Client: My target is a Lacal_2735 family protein from a Flavobacteriales bacterium: MPAAAKPTRILSSGFVKMKLKAITNKAEKKRACEAYLKQMEEQREIQKKSRSSIEDTDDIIRFLRAEIKHLTS

My starting minibinder is: NRTRRLSRREIERLIRSLARDLAAFAMSDEPEPDPRLERELARAFGRYFARAVRRAGVTTYDDIESLVVDEAVALVKPGGTPRGVLRILRAA

Co-folded model of the target and the binder:
């Protein structure tokens, strides 16, 4: 049985950054970045299938990857 | 691109978009978020950030977004309520 589908919300750069800015613990912030990265990759696929712009989502993905790298070093 | 100087209209559009994001952020812990309250918050944040951006003189996407994000964390504190935030914004 599939899990109950959560409404898929298209998240913006500002929203993601606001949620991440509120996290001060480095390990917690890294885990949140990794979770958002997975969500943004799914969002990208949804937008591709619906022929919507992926430019903003790709910007968020680049930011998240850079942040994870920073938090890992 | 995010570091170029934006026009007045581009700044207005960005502020409206960020104000909606901040309203969603302010509502993010609500179990049944009221969409009317969220729209009221977005409008109040929009007016607040238009003034703040004008005072700061920032004109690029990255600088405007950074200003708004920093203000968001200061305005939307754990334990506060969305209606409390709206009351503060309307008094400002």
């Amino acid at each position: 049985m599939p899990a109950a589908a959560k409404p898929t919300r298209i998240l913006s750069s500002g929203f993601v950054k606001m949620k991440l800015k509120a996290i001060t613990n480095k390990a917690e912030k890294k885990r949140a970045c990794e979770a958002y990265l997975k969500q943004m990759e799914e969002q990208r696929e949804i937008q591709k299938k619906s022929r919507s712009s992926i430019e903003d989502t790709d910007d968020i993905i680049r930011f998240l990857r850079a942040e994870i790298k920073h938090l890992t070093s | 691109n995010r570091t170029r100087r934006l026009s007045r209209r581009e700044i207005e559009r960005l502020i409206r978009s960020l104000a909606r994001d901040l309203a969603a952020f302010a509502m993010s812990d609500e179990p049944e978020p009221d969409p009317r309250l969220e729209r009221e918050l977005a409008r109040a944040f929009g007016r607040y950030f238009a003034r703040a951006v004008r005072r700061a003189g920032v004109t690029t996407y990255d600088d405007i977004e950074s200003l708004v994000v920093d203000e968001a964390v200061a305005l939307v504190k754990p334990g506060g309520t969305p209606r409390g935030v709206l009351r503060i914004l309307r008094a400002a």

How does it sit?

Consultant: All structures and outcomes here are computed, and none has been confirmed by experiment. The binder uses helices 1 and 3. Its D21, L22, F25, V69 and A72 surround target M18, while D21, A24 and F25 cover target F15. Around them, binder E65 and D70 form salt bridges with target K17 and K21, respectively, and binder S28 hydrogen-bonds to target K19. Each candidate is compared with the reference, the best design so far.

Client: Does V73E enhance binding to the target?

Consultant: No, it sharply reduces predicted binding. V73, in binder helix 3, rests against target K21, and with glutamate there is no reliable docking. Lysine has a long hydrocarbon stem, so a nonpolar neighbor may suit it better here than an opposite charge.

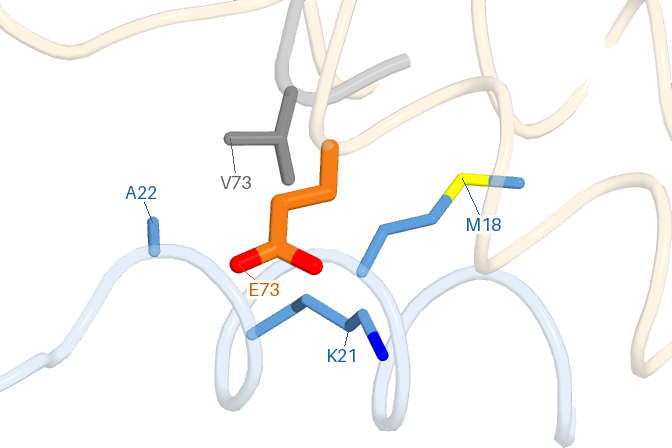
V73E beside target M18, K21 and A22, with the old side chain gray, the new one orange and target residues blue. In every panel, a dashed line is a polar contact in that particular model; the text follows the consensus of the predictions, so the two can differ.

Client: Should I prioritize D21Y when choosing which binders to make?

Consultant: No, predicted binding falls steeply. D21, in binder helix 1, hydrogen-bonds to target S12 and lies against F15 and M18. The candidate finds no convincing placement, perhaps because tyrosine is too bulky to preserve that bond.

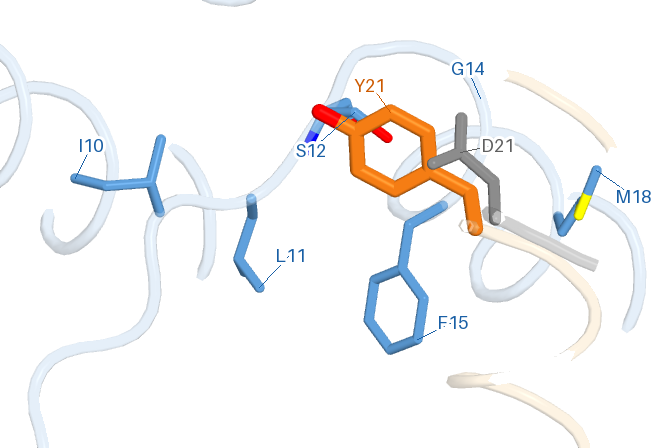
D21Y overlaid on the earlier pose, near target S12, G14, F15 and M18.

Client: How would you describe the impact of L18S?

Consultant: Negative, according to the prediction. L18, in binder helix 1, only grazes target G14 and M18, yet serine leaves the docking uncertain. Leucine may help support the helix itself.

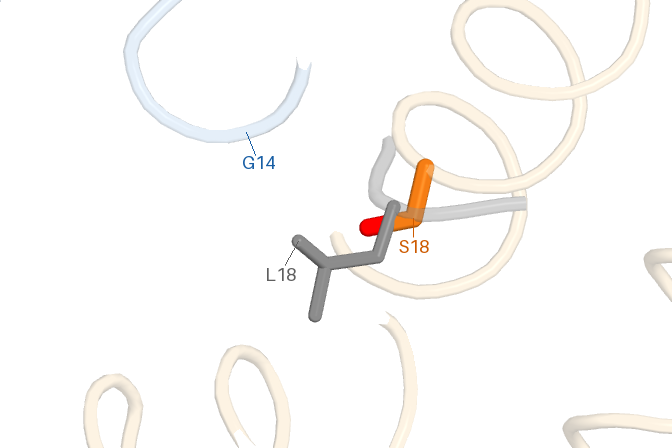
L18S near target G14.

Client: Is binding impaired by D70H?

Consultant: Yes, severely in the model. D70, in binder helix 3, pairs with target K21. Mostly neutral histidine is a poor substitute in a salt bridge, which may explain why no dependable complex emerges.

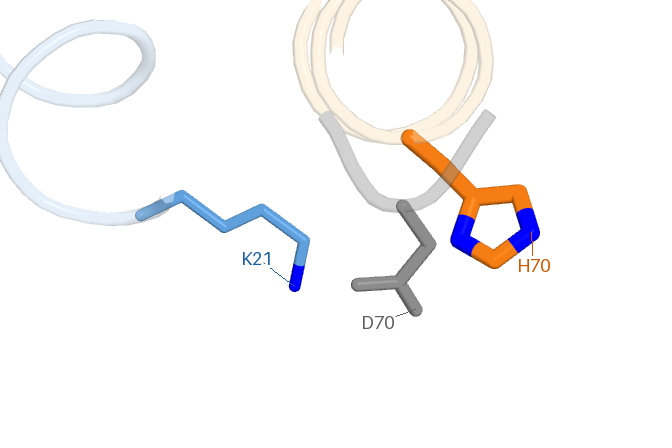
D70H beside target K21.

Client: Does R2F/S28A enhance binding?

Consultant: No, expected binding is much weaker, with no clear placement. Both edits lie in binder loops. Replacing R2 removes a positive charge near target K17, seemingly helpful, while replacing S28 removes the hydroxyl that bonds to target K19. Their effects can't be separated.

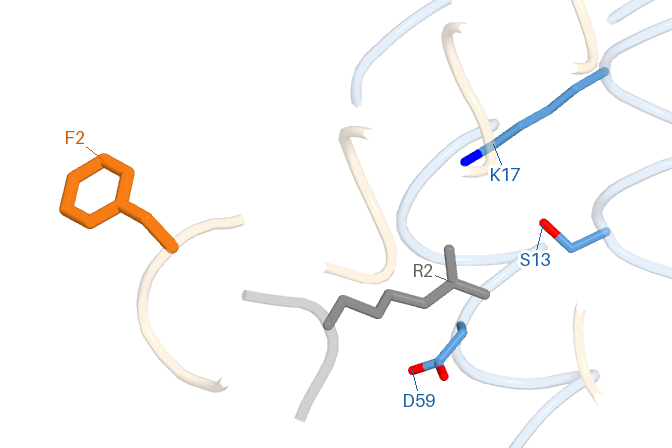
R2F overlaid on the earlier pose, with target S13, K17 and D59.

Client: Should I prioritize L18F?

Consultant: No, computed binding drops heavily, and the docking becomes unreliable. A ring may crowd the spot where binder L18 skims target G14 and M18. With serine also losing, this position seems to prefer a medium-sized hydrophobic residue.

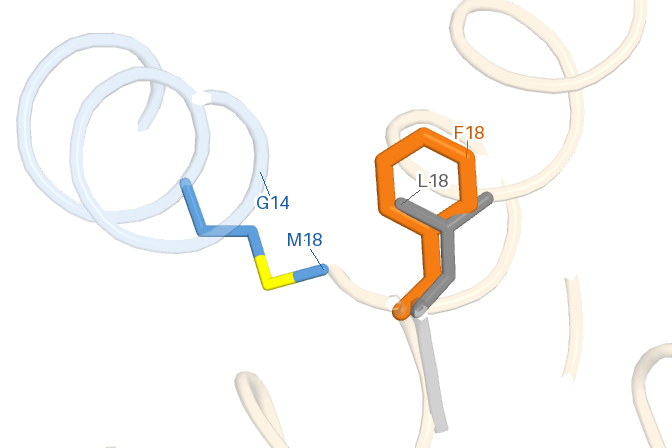
L18F overlaid on the earlier pose, near target G14 and M18.

Client: What is the impact of D29H/V73D?

Consultant: Strongly negative, the prediction suggests, with no settled complex. Binder loop residue D29 only brushes target K19, whereas binder V73 leans on target K21. An acid at 73 is again suspect, though D29H may contribute.

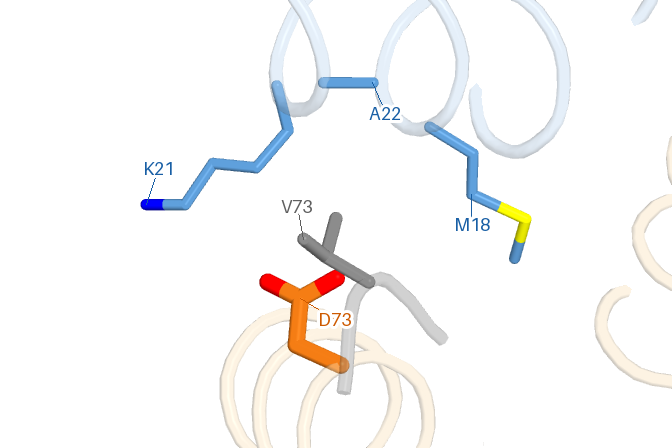
V73D overlaid on the earlier pose, with target M18, K21 and A22.

Client: Is binding impaired by D70Y?

Consultant: Yes, predicted binding is badly impaired. Tyrosine, like histidine, gives up the salt bridge to target K21 and leaves the binder's placement doubtful. Together they suggest that the negative charge matters, although both also add bulk.

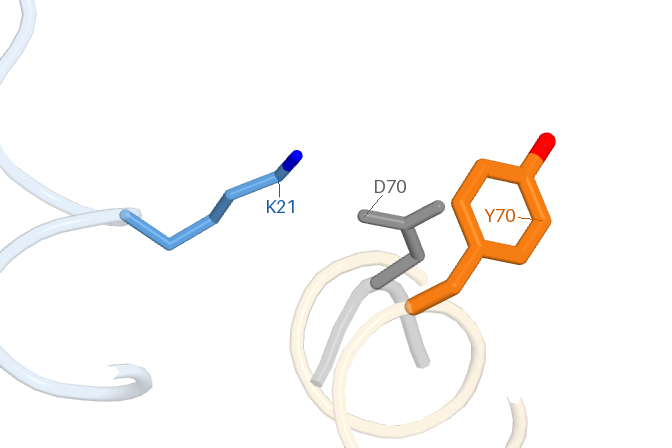
D70Y beside target K21.

Client: Does L22Q enhance binding?

Consultant: No, it greatly reduces modelled binding. L22, in binder helix 1, sits against target M18, and the glutamine candidate has no trustworthy fit. Burying a polar amide beside methionine is probably costly.

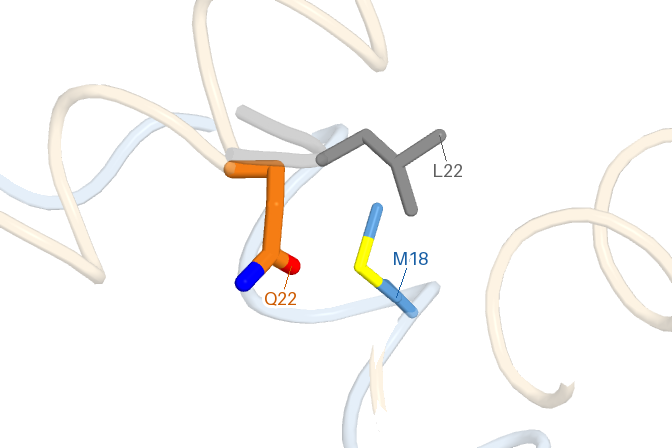
L22Q beside target M18.

Client: Should I prioritize E65Q/S66D?

Consultant: Yes, predicted binding rises substantially, and this becomes the reference. In binder helix 3, Q65 keeps the hydrogen bond to target S13 and trades the K17 salt bridge for a hydrogen bond and packing. Binder S66 has no steady contact, while D66 just reaches target K17. Elsewhere, binder Y61 gains a hydrogen bond to target D56, and binder R2 loses its close approach to target K17. Shifting the negative charge along the helix may suit that lysine, but neither edit can be credited alone.

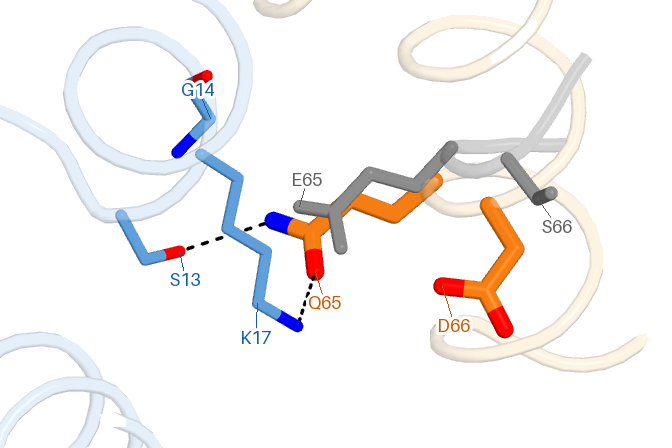
E65Q/S66D with target S13, G14 and K17.

Client: How would you describe the impact of L18R/F25L?

Consultant: Very negative, going by the model, with no credible docking. In the reference, F25 of binder helix 1 spans target F15, M18, K19 and A22. Leucine may cover less of that patch, while arginine puts a charge where binder L18 lightly meets target G14 and M18. Either could be responsible.

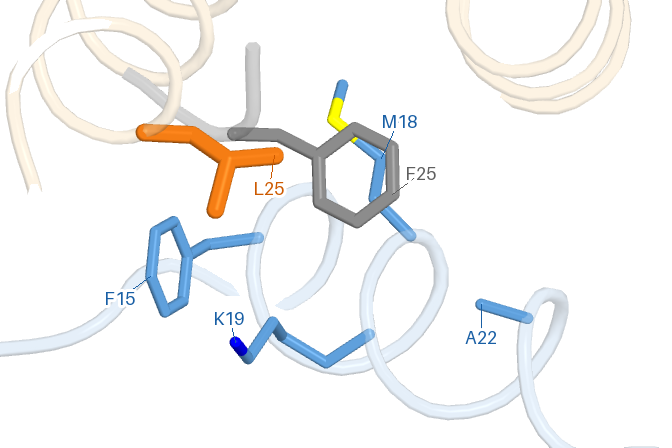
F25L with target F15, M18, K19 and A22.

Client: Is binding impaired by I88R?

Consultant: Not at all; predicted binding is enhanced, and I88R joins E65Q/S66D in the reference. Neither side chain at this binder loop position touches the target consistently. Binder A72 regains packing on target M18, but the contacts don't explain how the edit helps.

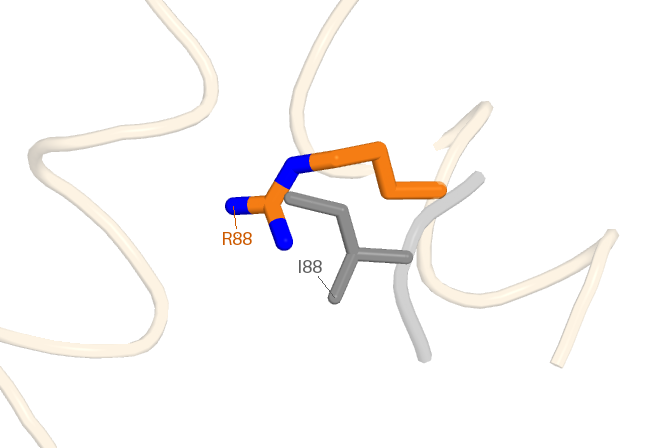
I88R, with no target residue close enough to draw.

Client: Does S28A/Q65E enhance binding?

Consultant: No, computed binding is far weaker. Binder A28 loses serine's hydrogen bond and scarcely reaches target K19. Binder E65 restores the salt bridge to target K17, keeps the S13 bond and adds one to the G14 backbone, yet binder Y61 and A72 lose their holds on target D56 and M18. Attractive local contacts don't ensure a better interface, and the blame could lie with either edit.

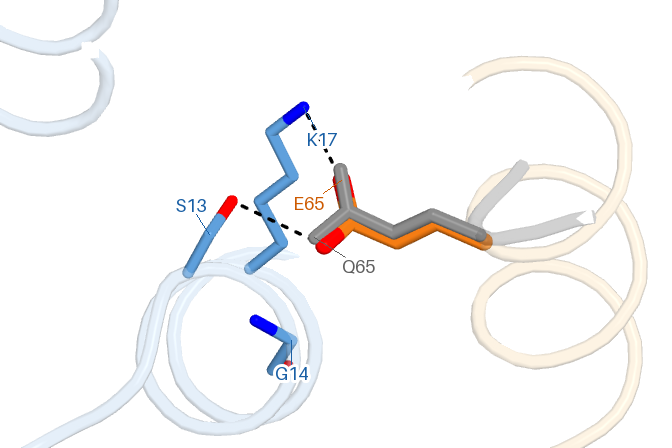
Q65E with target S13, G14 and K17.

Client: Should I prioritize S28Q?

Consultant: No, expected binding falls a long way. Glutamine still hydrogen-bonds to target K19 but loses serine's packing there, and binder A24 and A72 no longer rest on target F15 and M18. The longer side chain may hold the surfaces apart.

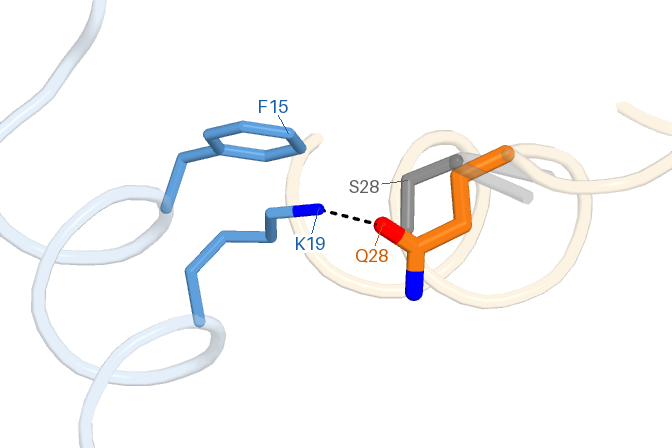
S28Q beside target F15 and K19.

Client: What impact does R2H have?

Consultant: Most likely a very negative one, as predicted docking becomes uncertain. In the current reference, binder R2 lies against target D56 and D59 and forms salt bridges with them. Histidine is probably too short and too weakly charged to take over.

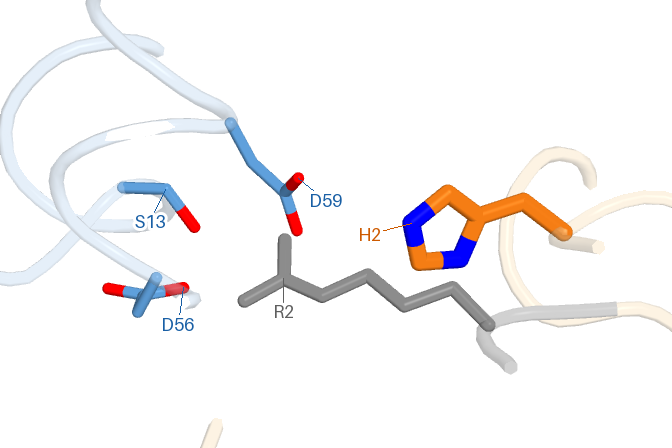
R2H with target S13, D56 and D59.

Client: Is binding impaired by F25I?

Consultant: No, modelled binding is roughly preserved, and the reference keeps F25. Isoleucine holds target F15, M18 and K19 but misses A22. Binder L18 now presses on target M18, possibly offsetting the loss of binder D21's packing on M18, A24's on F15 and S28's bond to K19. An aromatic ring seems optional here.

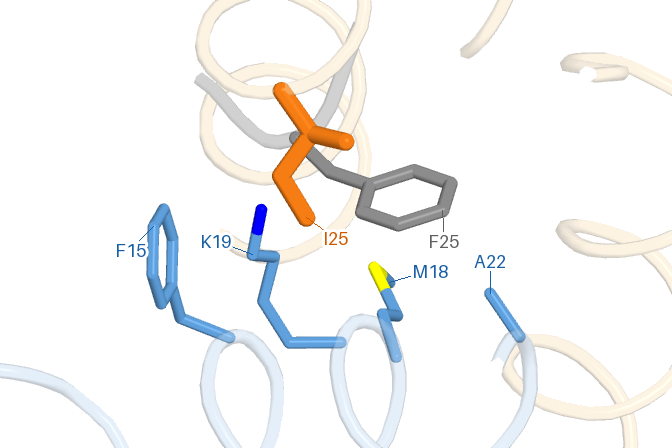
F25I with target F15, M18, K19 and A22.

Client: Does R20N/V68I enhance binding?

Consultant: No, it markedly reduces predicted binding. Binder position 20, in helix 1, has no lasting target contact either way, and position 68, in helix 3, still only grazes target M18. However, binder A24, F25 and V73 lose packing on target F15, M18 and A22, respectively. The helices may shift, though the edited residues' own contacts don't show why.

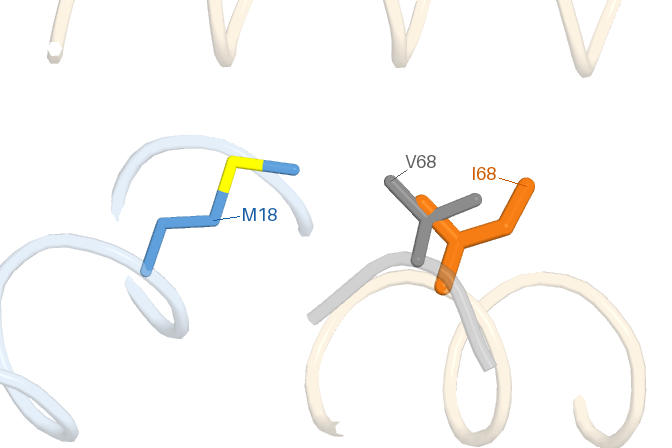
V68I near target M18.

Client: Should I prioritize F25L/V69I?

Consultant: No, computed binding falls sharply. In binder helix 3, I69 adds target K21 to valine's contacts with K17 and M18. But binder L25 retains only target F15 and K19, while binder D21 comes off target M18, A24 comes off F15, and S28 loses its K19 bond. Since F25I keeps M18 covered and is tolerated, exposing that methionine may be the cost, though F25L is never seen alone.

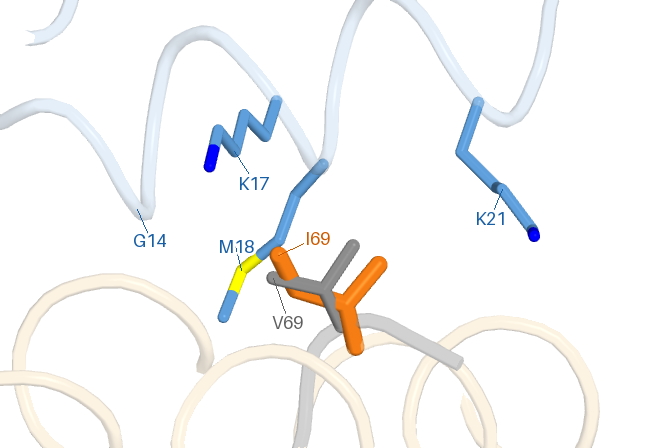
V69I with target G14, K17, M18 and K21.

Client: How would you describe the impact of L22A?

Consultant: Positive, by the prediction, so it enters the reference. Alanine still meets target M18, although binder Y61 loses its hydrogen bond to target D56. Given glutamine's poor showing, the position seems to want a nonpolar side chain, and a small one may let the methionine settle more comfortably.

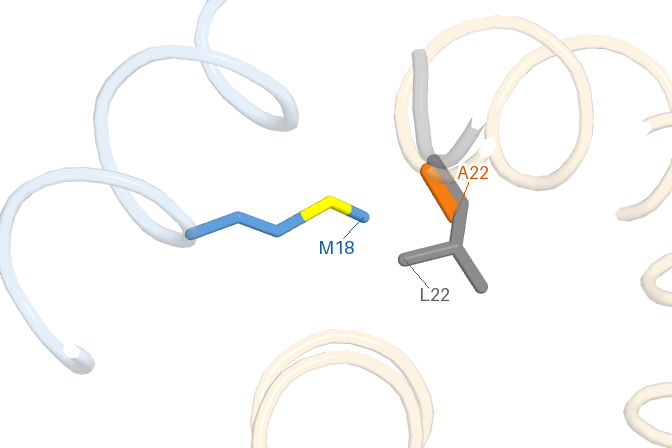
L22A beside target M18.

Client: Which design comes out best overall?

Consultant: The one carrying L22A/E65Q/S66D/I88R: NRTRRLSRREIERLIRSLARDAAAFAMSDEPEPDPRLERELARAFGRYFARAVRRAGVTTYDDIQDLVVDEAVALVKPGGTPRGVLRRLRAA

It is predicted to bind far better than the start, with a confidently modelled interface.

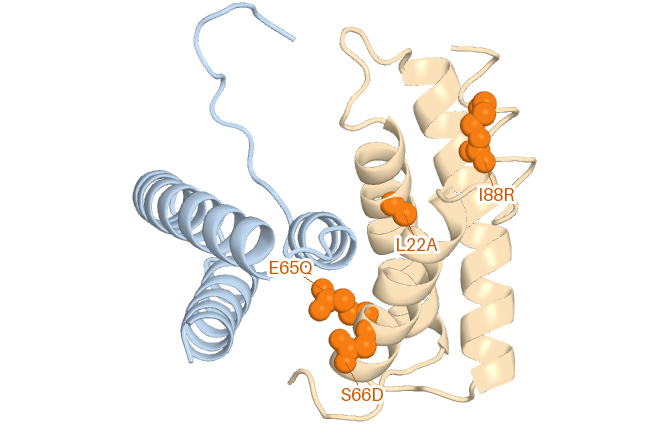
The final complex, with the target pale blue, the binder pale orange and the side chains of L22A/E65Q/S66D/I88R as orange spheres.

Client: So what does this target want from a binder?

Consultant: The predictions favor a snug nonpolar cover over target F15 and M18 and the neighboring lysine stems. On the binder, that means phenylalanine or isoleucine at 25, a small alanine at 22, and support from A24, V69, A72 and V73.

Around that patch, they favor well-placed polar groups: binder D21 for target S12, a short serine at 28 for target K19, an acid at 70 for target K21, and arginine at 2 for target D56 and D59. Binder Q65 and D66 are favored as a pair near target S13 and K17, and binder R88 appears to help indirectly.

They argue against acids at binder position 73, tyrosine at 21, glutamine at 22 or 28, serine or phenylalanine at 18, and giving up the charges at 2 or 70. Even conservative edits deserve caution when they loosen the packing around target F15 and M18.